# Side-chain replacements in a minibinder against a HEAT repeat protein

The target was a HEAT repeat protein from Zetaproteobacteria, possibly a single domain of it: MVEEFANDEERTLFLLETLLNKNESLQLRDSAATYLGHHDSDKALKSLIECACNDHEDARLLTACGDAIAEIWDRNKNFDIDVVLAQVAIPAQLEIRGWINSK

The starting design was a minibinder of 94 residues: LTLAERLAFIIFKELARLASLKPDEAKEALKNNPLLGSIFAGALKAVKEAAKTAKSPKEFLEEMNKIIEKEAKNSGIPESDYSDFKRAFIKLVR

A model of the two together, with the target as the first chain:
Amino acid sequence: MVEEFANDEERTLFLLETLLNKNESLQLRDSAATYLGHHDSDKALKSLIECACNDHEDARLLTACGDAIAEIWDRNKNFDIDVVLAQVAIPAQLEIRGWINSK
Amino acid sequence: LTLAERLAFIIFKELARLASLKPDEAKEALKNNPLLGSIFAGALKAVKEAAKTAKSPKEFLEEMNKIIEKEAKNSGIPESDYSDFKRAFIKLVR
């Protein structure tokens, strides 16, 4: 991300707002979801799960959310991934399961 | 399809796998795929230049997406694989 203009909290809030803005282009929302996987913010995780639970979102966005959730989980292991798997849309679920099974 | 086209298809088919790998695993896999490695390196150079001139986080994401799409198109990556290419790229550049 552009390192020179925002503190980490402002970057995270921008990414969250972009992800959750259904009027924003799919391309920006997809990028925001993927970048959020680099952050350990509780707000980032909650927003990714919220988006991932919406079956009406584009499958590519849902996959990006799943990838980001899995990345956060793999770093921290501080939440129950099975609870998340039970509620997210299929494209996100498949991505998370792929992460878990890649070992 | 020509031999070259079949080889390109096989190479670009790996994009979905790269996009789903952990960052360290994806970096290692790119060492074994010099074509994709060269494409990612070209895209990274362009994105770093855009980062120096972007006036906002939104402007940067917009420019990055344009660069990624242009590099993918110029490299012969099918449009159906652009999302996987972008996701793999973002994971690797942190």

Every structure described here is a model, and every gain, loss or lack of change was computed rather than measured.

In the starting complex, binder helix 5 lay across a largely hydrophobic surface formed by target M1, V2, F5, F14, L28 and Y35. Binder helix 6 faced a more polar stretch containing target D30, S31, T34 and D67. Binder helix 2 and the loop after it reached target D74, E95, W99 and K103. Each mutant was built from and compared with the current lead, initially the starting design.

## Helix 5 and the preceding loop

The first mutant changed P to V at position 57, where the binder's proline rested against target F5 and F14. The replacement was predicted to be highly unfavorable for binding. The mutant could not be placed reliably on the target. Proline probably both fitted the aromatic rings and suited the first turn of the helix, and hydrophobicity alone did not substitute for it.

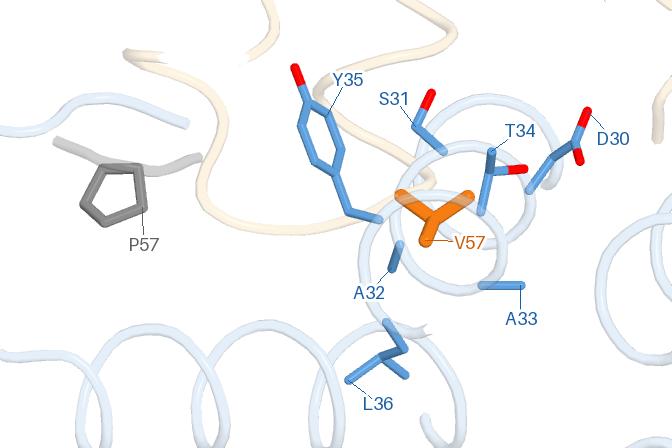
P to V at position 57, overlaid on the earlier pose near target S31, T34 and Y35, with the old side chain in gray, the new one in orange and target residues in blue. Throughout, dashed lines are the polar contacts of just the one model drawn; the text goes by what most predictions agree on, which may be fewer bonds.

Binder S56, in the adjacent loop, only grazed target F5. Changing S to E at position 56 made predicted binding much weaker, and no dependable binding mode emerged. So slight a contact does not explain the loss. A serine just before a helix often caps it, a role that glutamate fills poorly.

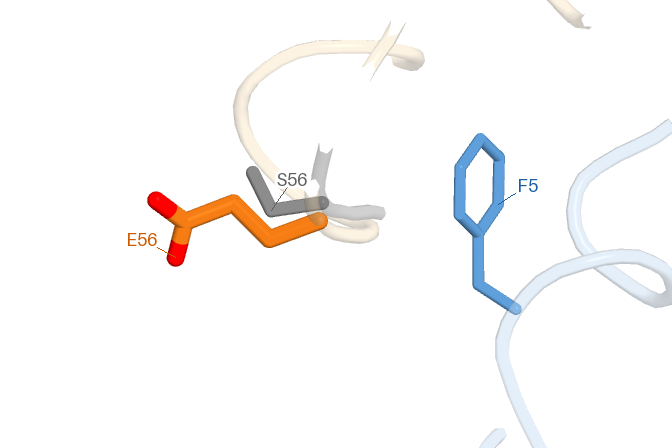
S to E at position 56, beside target F5.

## The loop after helix 2, and helix 6

The next replacement was K to F at position 22. The lysine formed a salt bridge with target D74 and lay against W99 and K103, close to the like charge of K103. The computed effect on binding was strongly positive, and this mutant became the current lead. F22 made no lasting contact with the target, but binder R17 gained a hydrogen bond to target S102, and binder S20 gained one to target E71. Binder S83 and K86 lost packing on target R60 and D30, respectively. Removing the repulsion from K103 may have let helix 2 settle better.

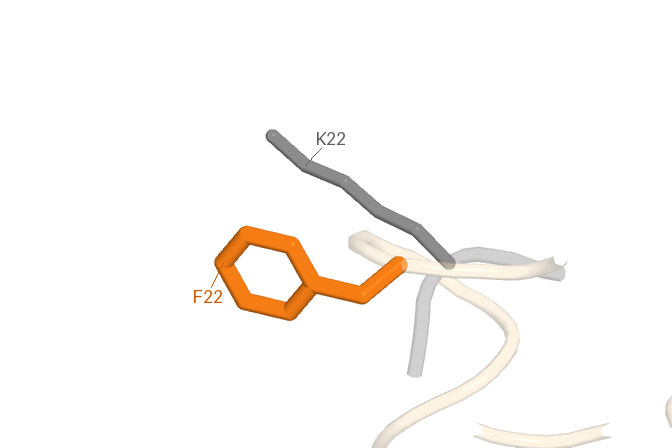
K to F at position 22, with the old binder overlaid on the new pose and no target residue near enough to draw.

In helix 6, binder R87 lay along target T34, A64 and D67. With R to A at position 87, the modelled interaction suffered severely, leaving the binder's position uncertain. Alanine presumably could not span this surface, and it also removed a positive charge from an acidic neighborhood.

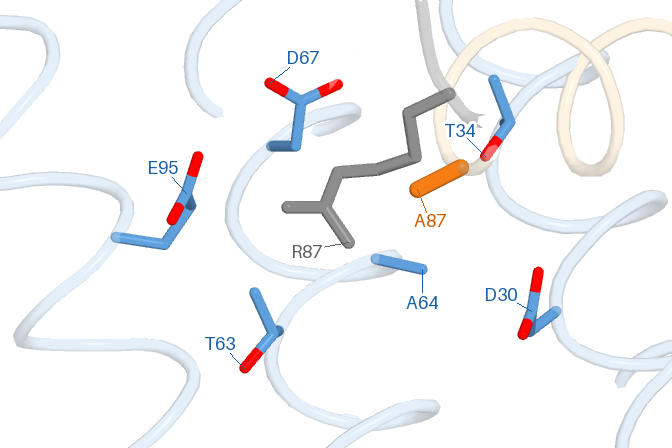
R to A at position 87, overlaid on the earlier pose among target D30, T34, A64 and D67.

Binder K86 formed a salt bridge with target D30, hydrogen-bonded to the Q27 backbone, and both hydrogen-bonded to and packed against S31. Our model estimated that K to Y at position 86 greatly diminished binding. It found no convincing arrangement for the complex. A rigid, uncharged ring was probably unable to serve the set of oxygen atoms that the lysine's amino group reached.

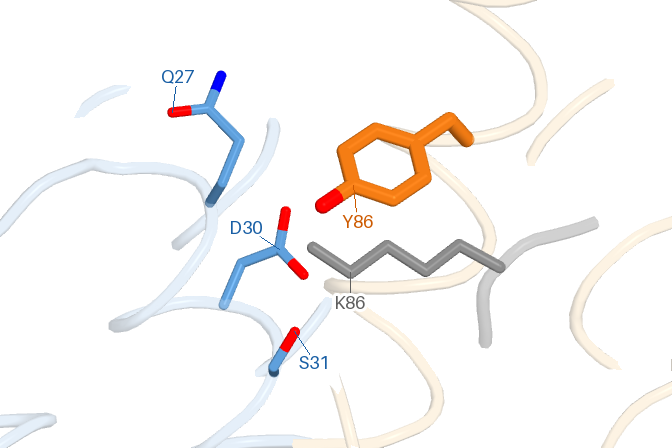
K to Y at position 86, overlaid on the earlier pose near target Q27, D30 and S31.

## The margins of the interface

Another mutant changed P to D at position 57, again removing the ring that sat on target F5 and F14. This was predicted to be very unfavorable for binding, and the docking was unreliable. A carboxylate is a poor partner for aromatic faces, but the similar result with valine suggested a need for proline's particular shape or rigidity.

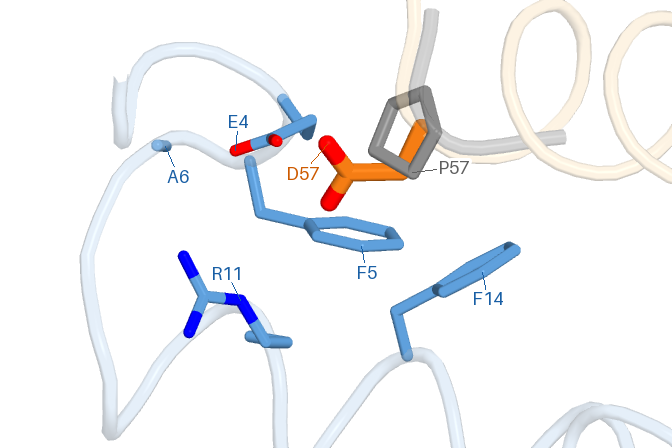
P to D at position 57, near target E4, F5, R11 and F14.

Binder L21, in helix 2, rested on target R75. Changing L to V at position 21 made predicted binding essentially no different, and the lead was retained. The shorter valine just brushed target D74, which implied that the R75 contact contributed little.

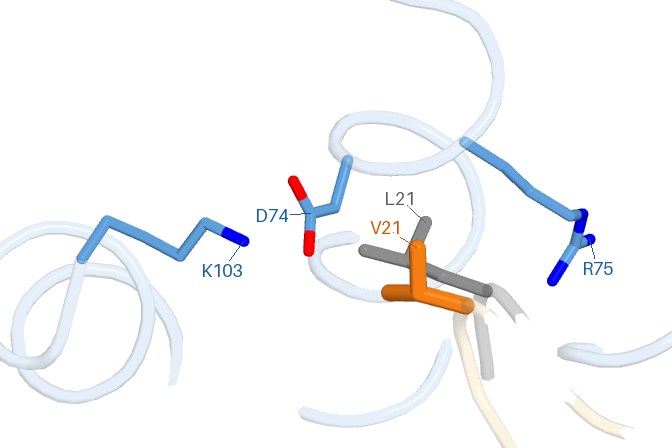
L to V at position 21, near target D74, R75 and K103.

The binder's C-terminal R94 hydrogen-bonded to the backbone of target T34, lay against Y35 and H38, and formed a salt bridge with E71. The computed effect of R to P at position 94 was strongly negative, with no well-defined complex. Proline has neither the reach nor the charge and hydrogen-bond donors that probably anchored this end of the chain.

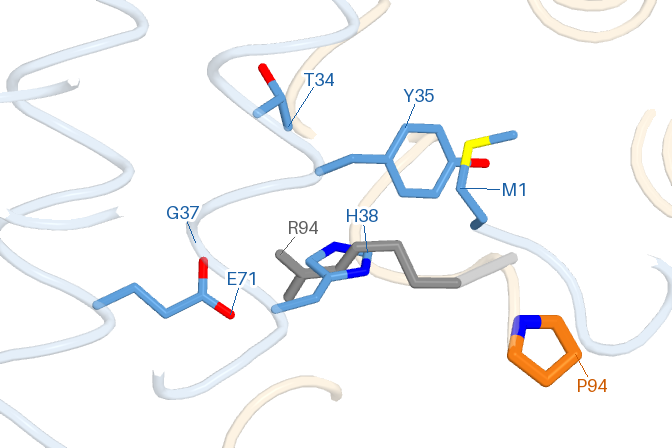
R to P at position 94, near target T34, Y35, H38 and E71.

Binder S20 sat against target E71 and hydrogen-bonded to it. With S to T at position 20, the predicted interaction suffered. T20 touched target E71 and W99 but lacked the hydrogen bond, while binder L21 and K86 lost packing on target R75 and S31, respectively. The added methyl group may have turned the hydroxyl away from the carboxylate.

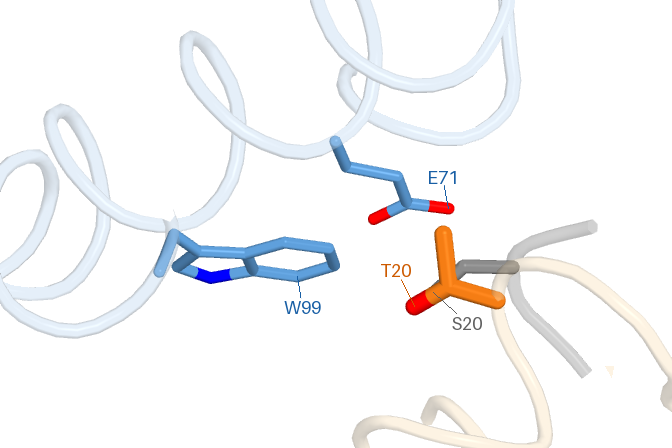
S to T at position 20, beside target E71 and W99.

## Around target S31, Y35 and W99

In helix 5, binder M64 leaned on target Y35. Our model estimated that M to W at position 64 sharply diminished binding, and it could not settle on a placement. The bulky indole probably did not fit a space that had accommodated a slender, flexible chain.

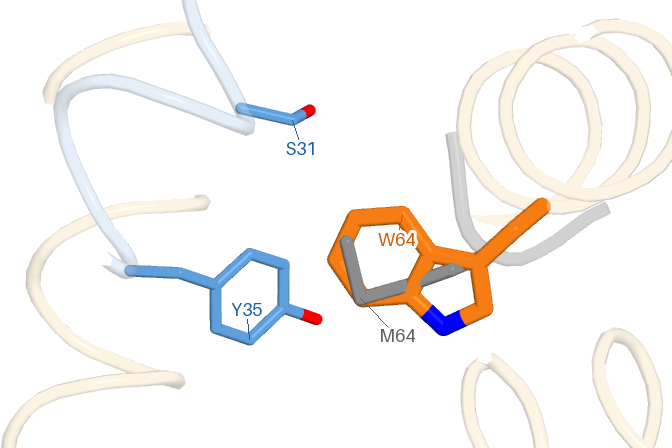
M to W at position 64, near target S31 and Y35.

The replacement of K to N at position 86 again altered the side chain that engaged target Q27, D30 and S31. It was predicted to be highly unfavorable for binding and gave no trustworthy complex. Asparagine can donate hydrogen bonds but is short and neutral. Together with the tyrosine result, this suggested that the site needed a positive charge on a long, flexible chain.

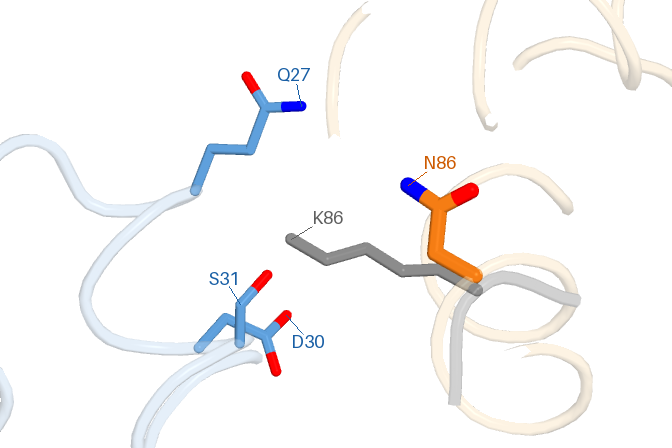
K to N at position 86, near target Q27, D30 and S31.

Binder R17 lay against target W99 and hydrogen-bonded to S102. Changing R to Y at position 17 made predicted binding far weaker, and the binder's orientation was left unresolved. Arginine can stack its charged group on a tryptophan while donating a hydrogen bond, a combination that a stiff, neutral tyrosine probably could not reproduce.

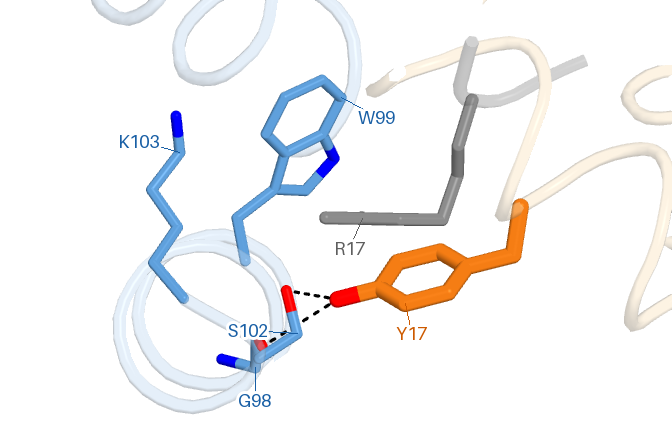
R to Y at position 17, near target G98, W99, S102 and K103.

The next mutant changed M to E at position 64, replacing the methionine that rested on target Y35. The computed effect on binding was positive, and this mutant, which kept F22, became the current lead. E64 preserved the packing on Y35 and added a hydrogen bond to it. Binder N65 traded its hydrogen bond to the target Q27 backbone for packing on that residue, and binder L21 and R87 lost contact with target R75 and A64, respectively. Unlike tryptophan, glutamate is about as slim as methionine, which probably let it fit while pairing with the tyrosine hydroxyl.

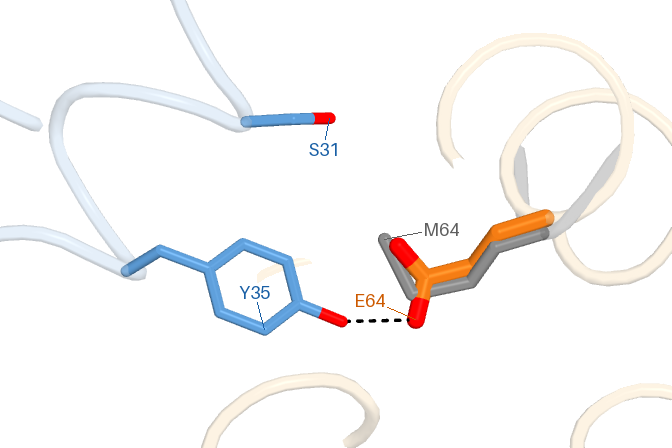
M to E at position 64, near target S31 and Y35.

## Helix 2 on either side of S20

Binder A19 had no persistent contact with the target. With A to N at position 19, the modelled interaction was largely unaffected, and the replacement was not kept. N19 likewise stayed clear of the target, although binder S20 lost its packing on target W99. The position appeared to lie outside the binding surface.

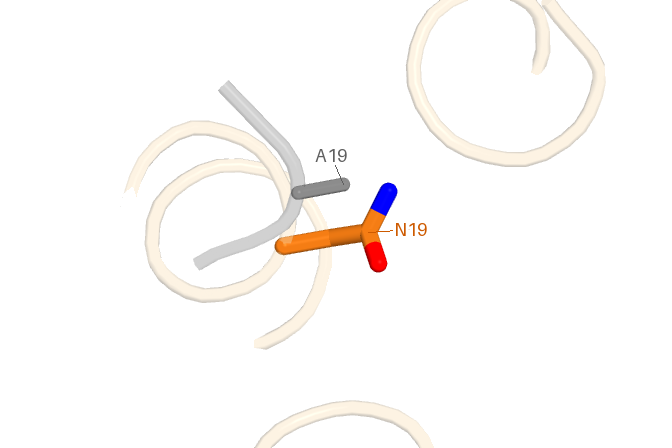
A to N at position 19, with no target residue near enough to draw.

In the current lead, binder L21 touched target D74. Our model estimated that L to M at position 21 did not appreciably change binding, so leucine stayed. M21 lay against target W99 instead, and binder K86 lost its packing on target S31. As with valine, a change of contact partner mattered little, suggesting a tolerant edge position.

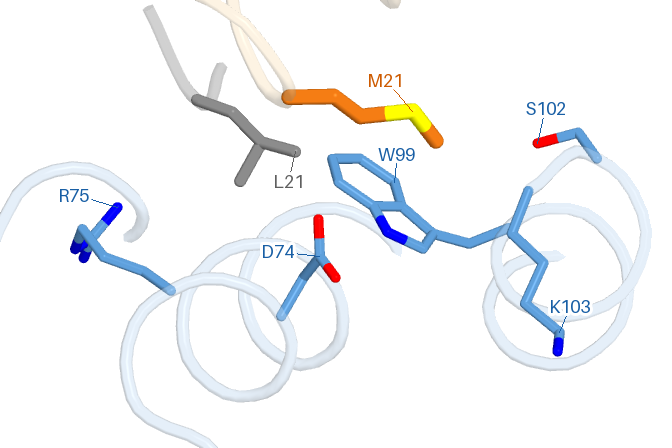
L to M at position 21, near target D74, R75, W99 and K103.

## The two ends of the site

Binder K58 lay across target F14 and L28 and formed a salt bridge with E24. The replacement of K to R at position 58 was predicted to be favorable for binding, and it joined F22 and E64 in the current lead. R58 kept the same partners. At the other end of the site, binder K13 and R17 gained salt bridges to target E95, and R17 also met target G98. Binder L21, I90 and R94 lost packing on target D74, S31 and Y35, respectively. The local contacts did not explain the gain, though the broader guanidinium group may have shifted how the whole binder sat.

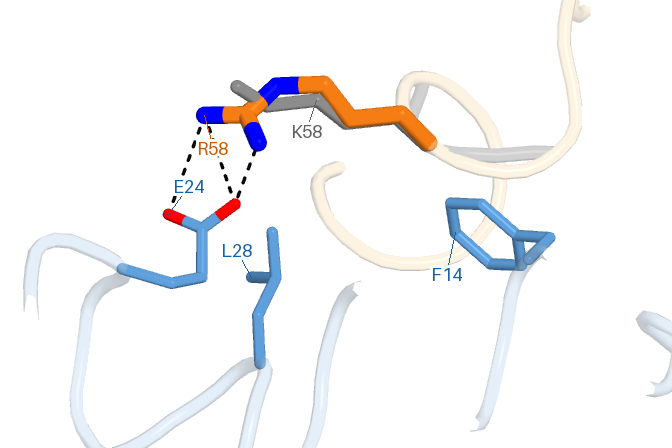
K to R at position 58, near target F14, E24 and L28.

Binder R17 now paired with target E95 and rested on G98 and W99. Changing R to E at position 17 made predicted binding weaker. E17 had no stable contact, and binder K13 also lost its salt bridge to E95. Binder L21 moved from target W99 to D74, and binder S83 lost a hydrogen bond to target D30. Binder I90 and R94 regained their packing, but this did not compensate. Repulsion from E95 was a likely factor, and both replacements at this position pointed to a preference for a positive charge.

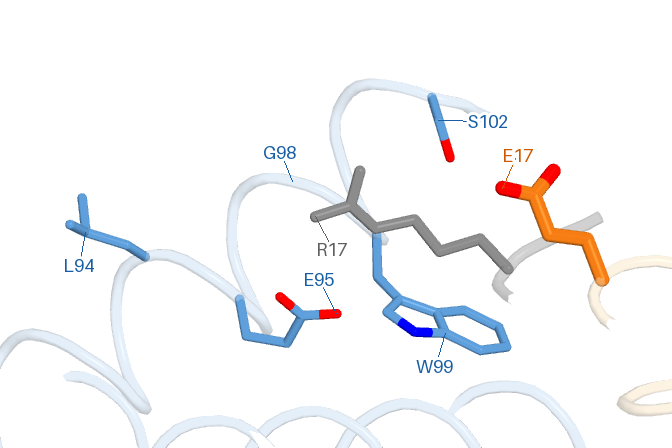
R to E at position 17, near target E95, G98, W99 and S102.

Another mutant changed S to T at position 56, where the serine made only glancing contact with target F5. The computed effect on binding was negative. T56 touched F5 just as lightly. Farther away, binder K13 lost its salt bridge to target E95, binder R17 lost contact with target G98, and binder L21 shifted from target W99 to D74. The local contacts again offered no explanation. Threonine can also cap a helix, which may be why it cost less than glutamate, but its branch may have disturbed the loop.

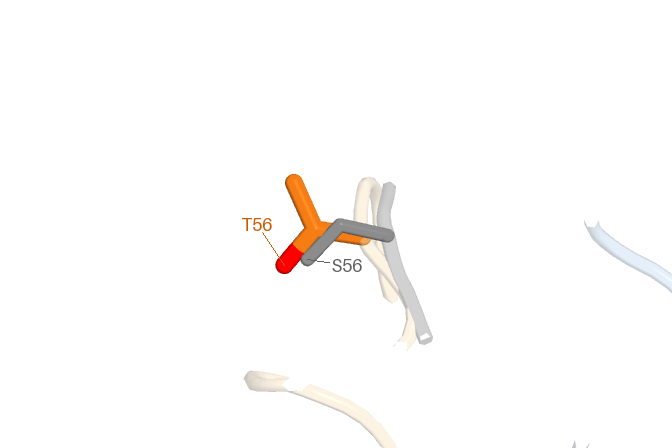
S to T at position 56, with no target residue near enough to draw.

## What the target favors

The best design carried K to F at position 22, M to E at position 64 and K to R at position 58. Its interface was modelled with confidence, and its predicted binding was far better than that of the starting design.

Its sequence was: LTLAERLAFIIFKELARLASLFPDEAKEALKNNPLLGSIFAGALKAVKEAAKTAKSPREFLEEENKIIEKEAKNSGIPESDYSDFKRAFIKLVR

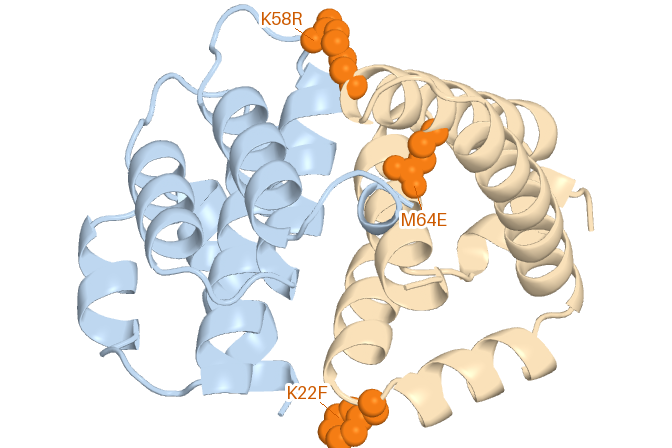
The whole final complex, with the target in pale blue, the binder in pale orange and the side chains that differ from the start as orange spheres.

On binder helix 5, the predictions favored proline at position 57 against target F5 and F14, preceded by serine at 56. They preferred arginine at 58, which covered target F14 and L28 and reached E24, and a slim hydrogen-bond acceptor at 64 beside target Y35. Binder F60, L61 and I90 supplied further hydrophobic contact, but were not varied.

Along the target's acidic surface, the predictions favored long, positively charged binder side chains: K86 at target Q27, D30 and S31, R87 at D30 and D67, R94 at E71, and R17 at E95 and W99. Binder position 20 did better with serine, whose hydroxyl bonded to target E71, than with threonine. Positions 19 and 21 tolerated the replacements tried.

The predictions argued against shortening, neutralizing or reversing those basic side chains, placing a bulky ring at position 64, or altering S56 and P57. They also disfavored lysine at binder position 22, near target K103, even though it formed a salt bridge there.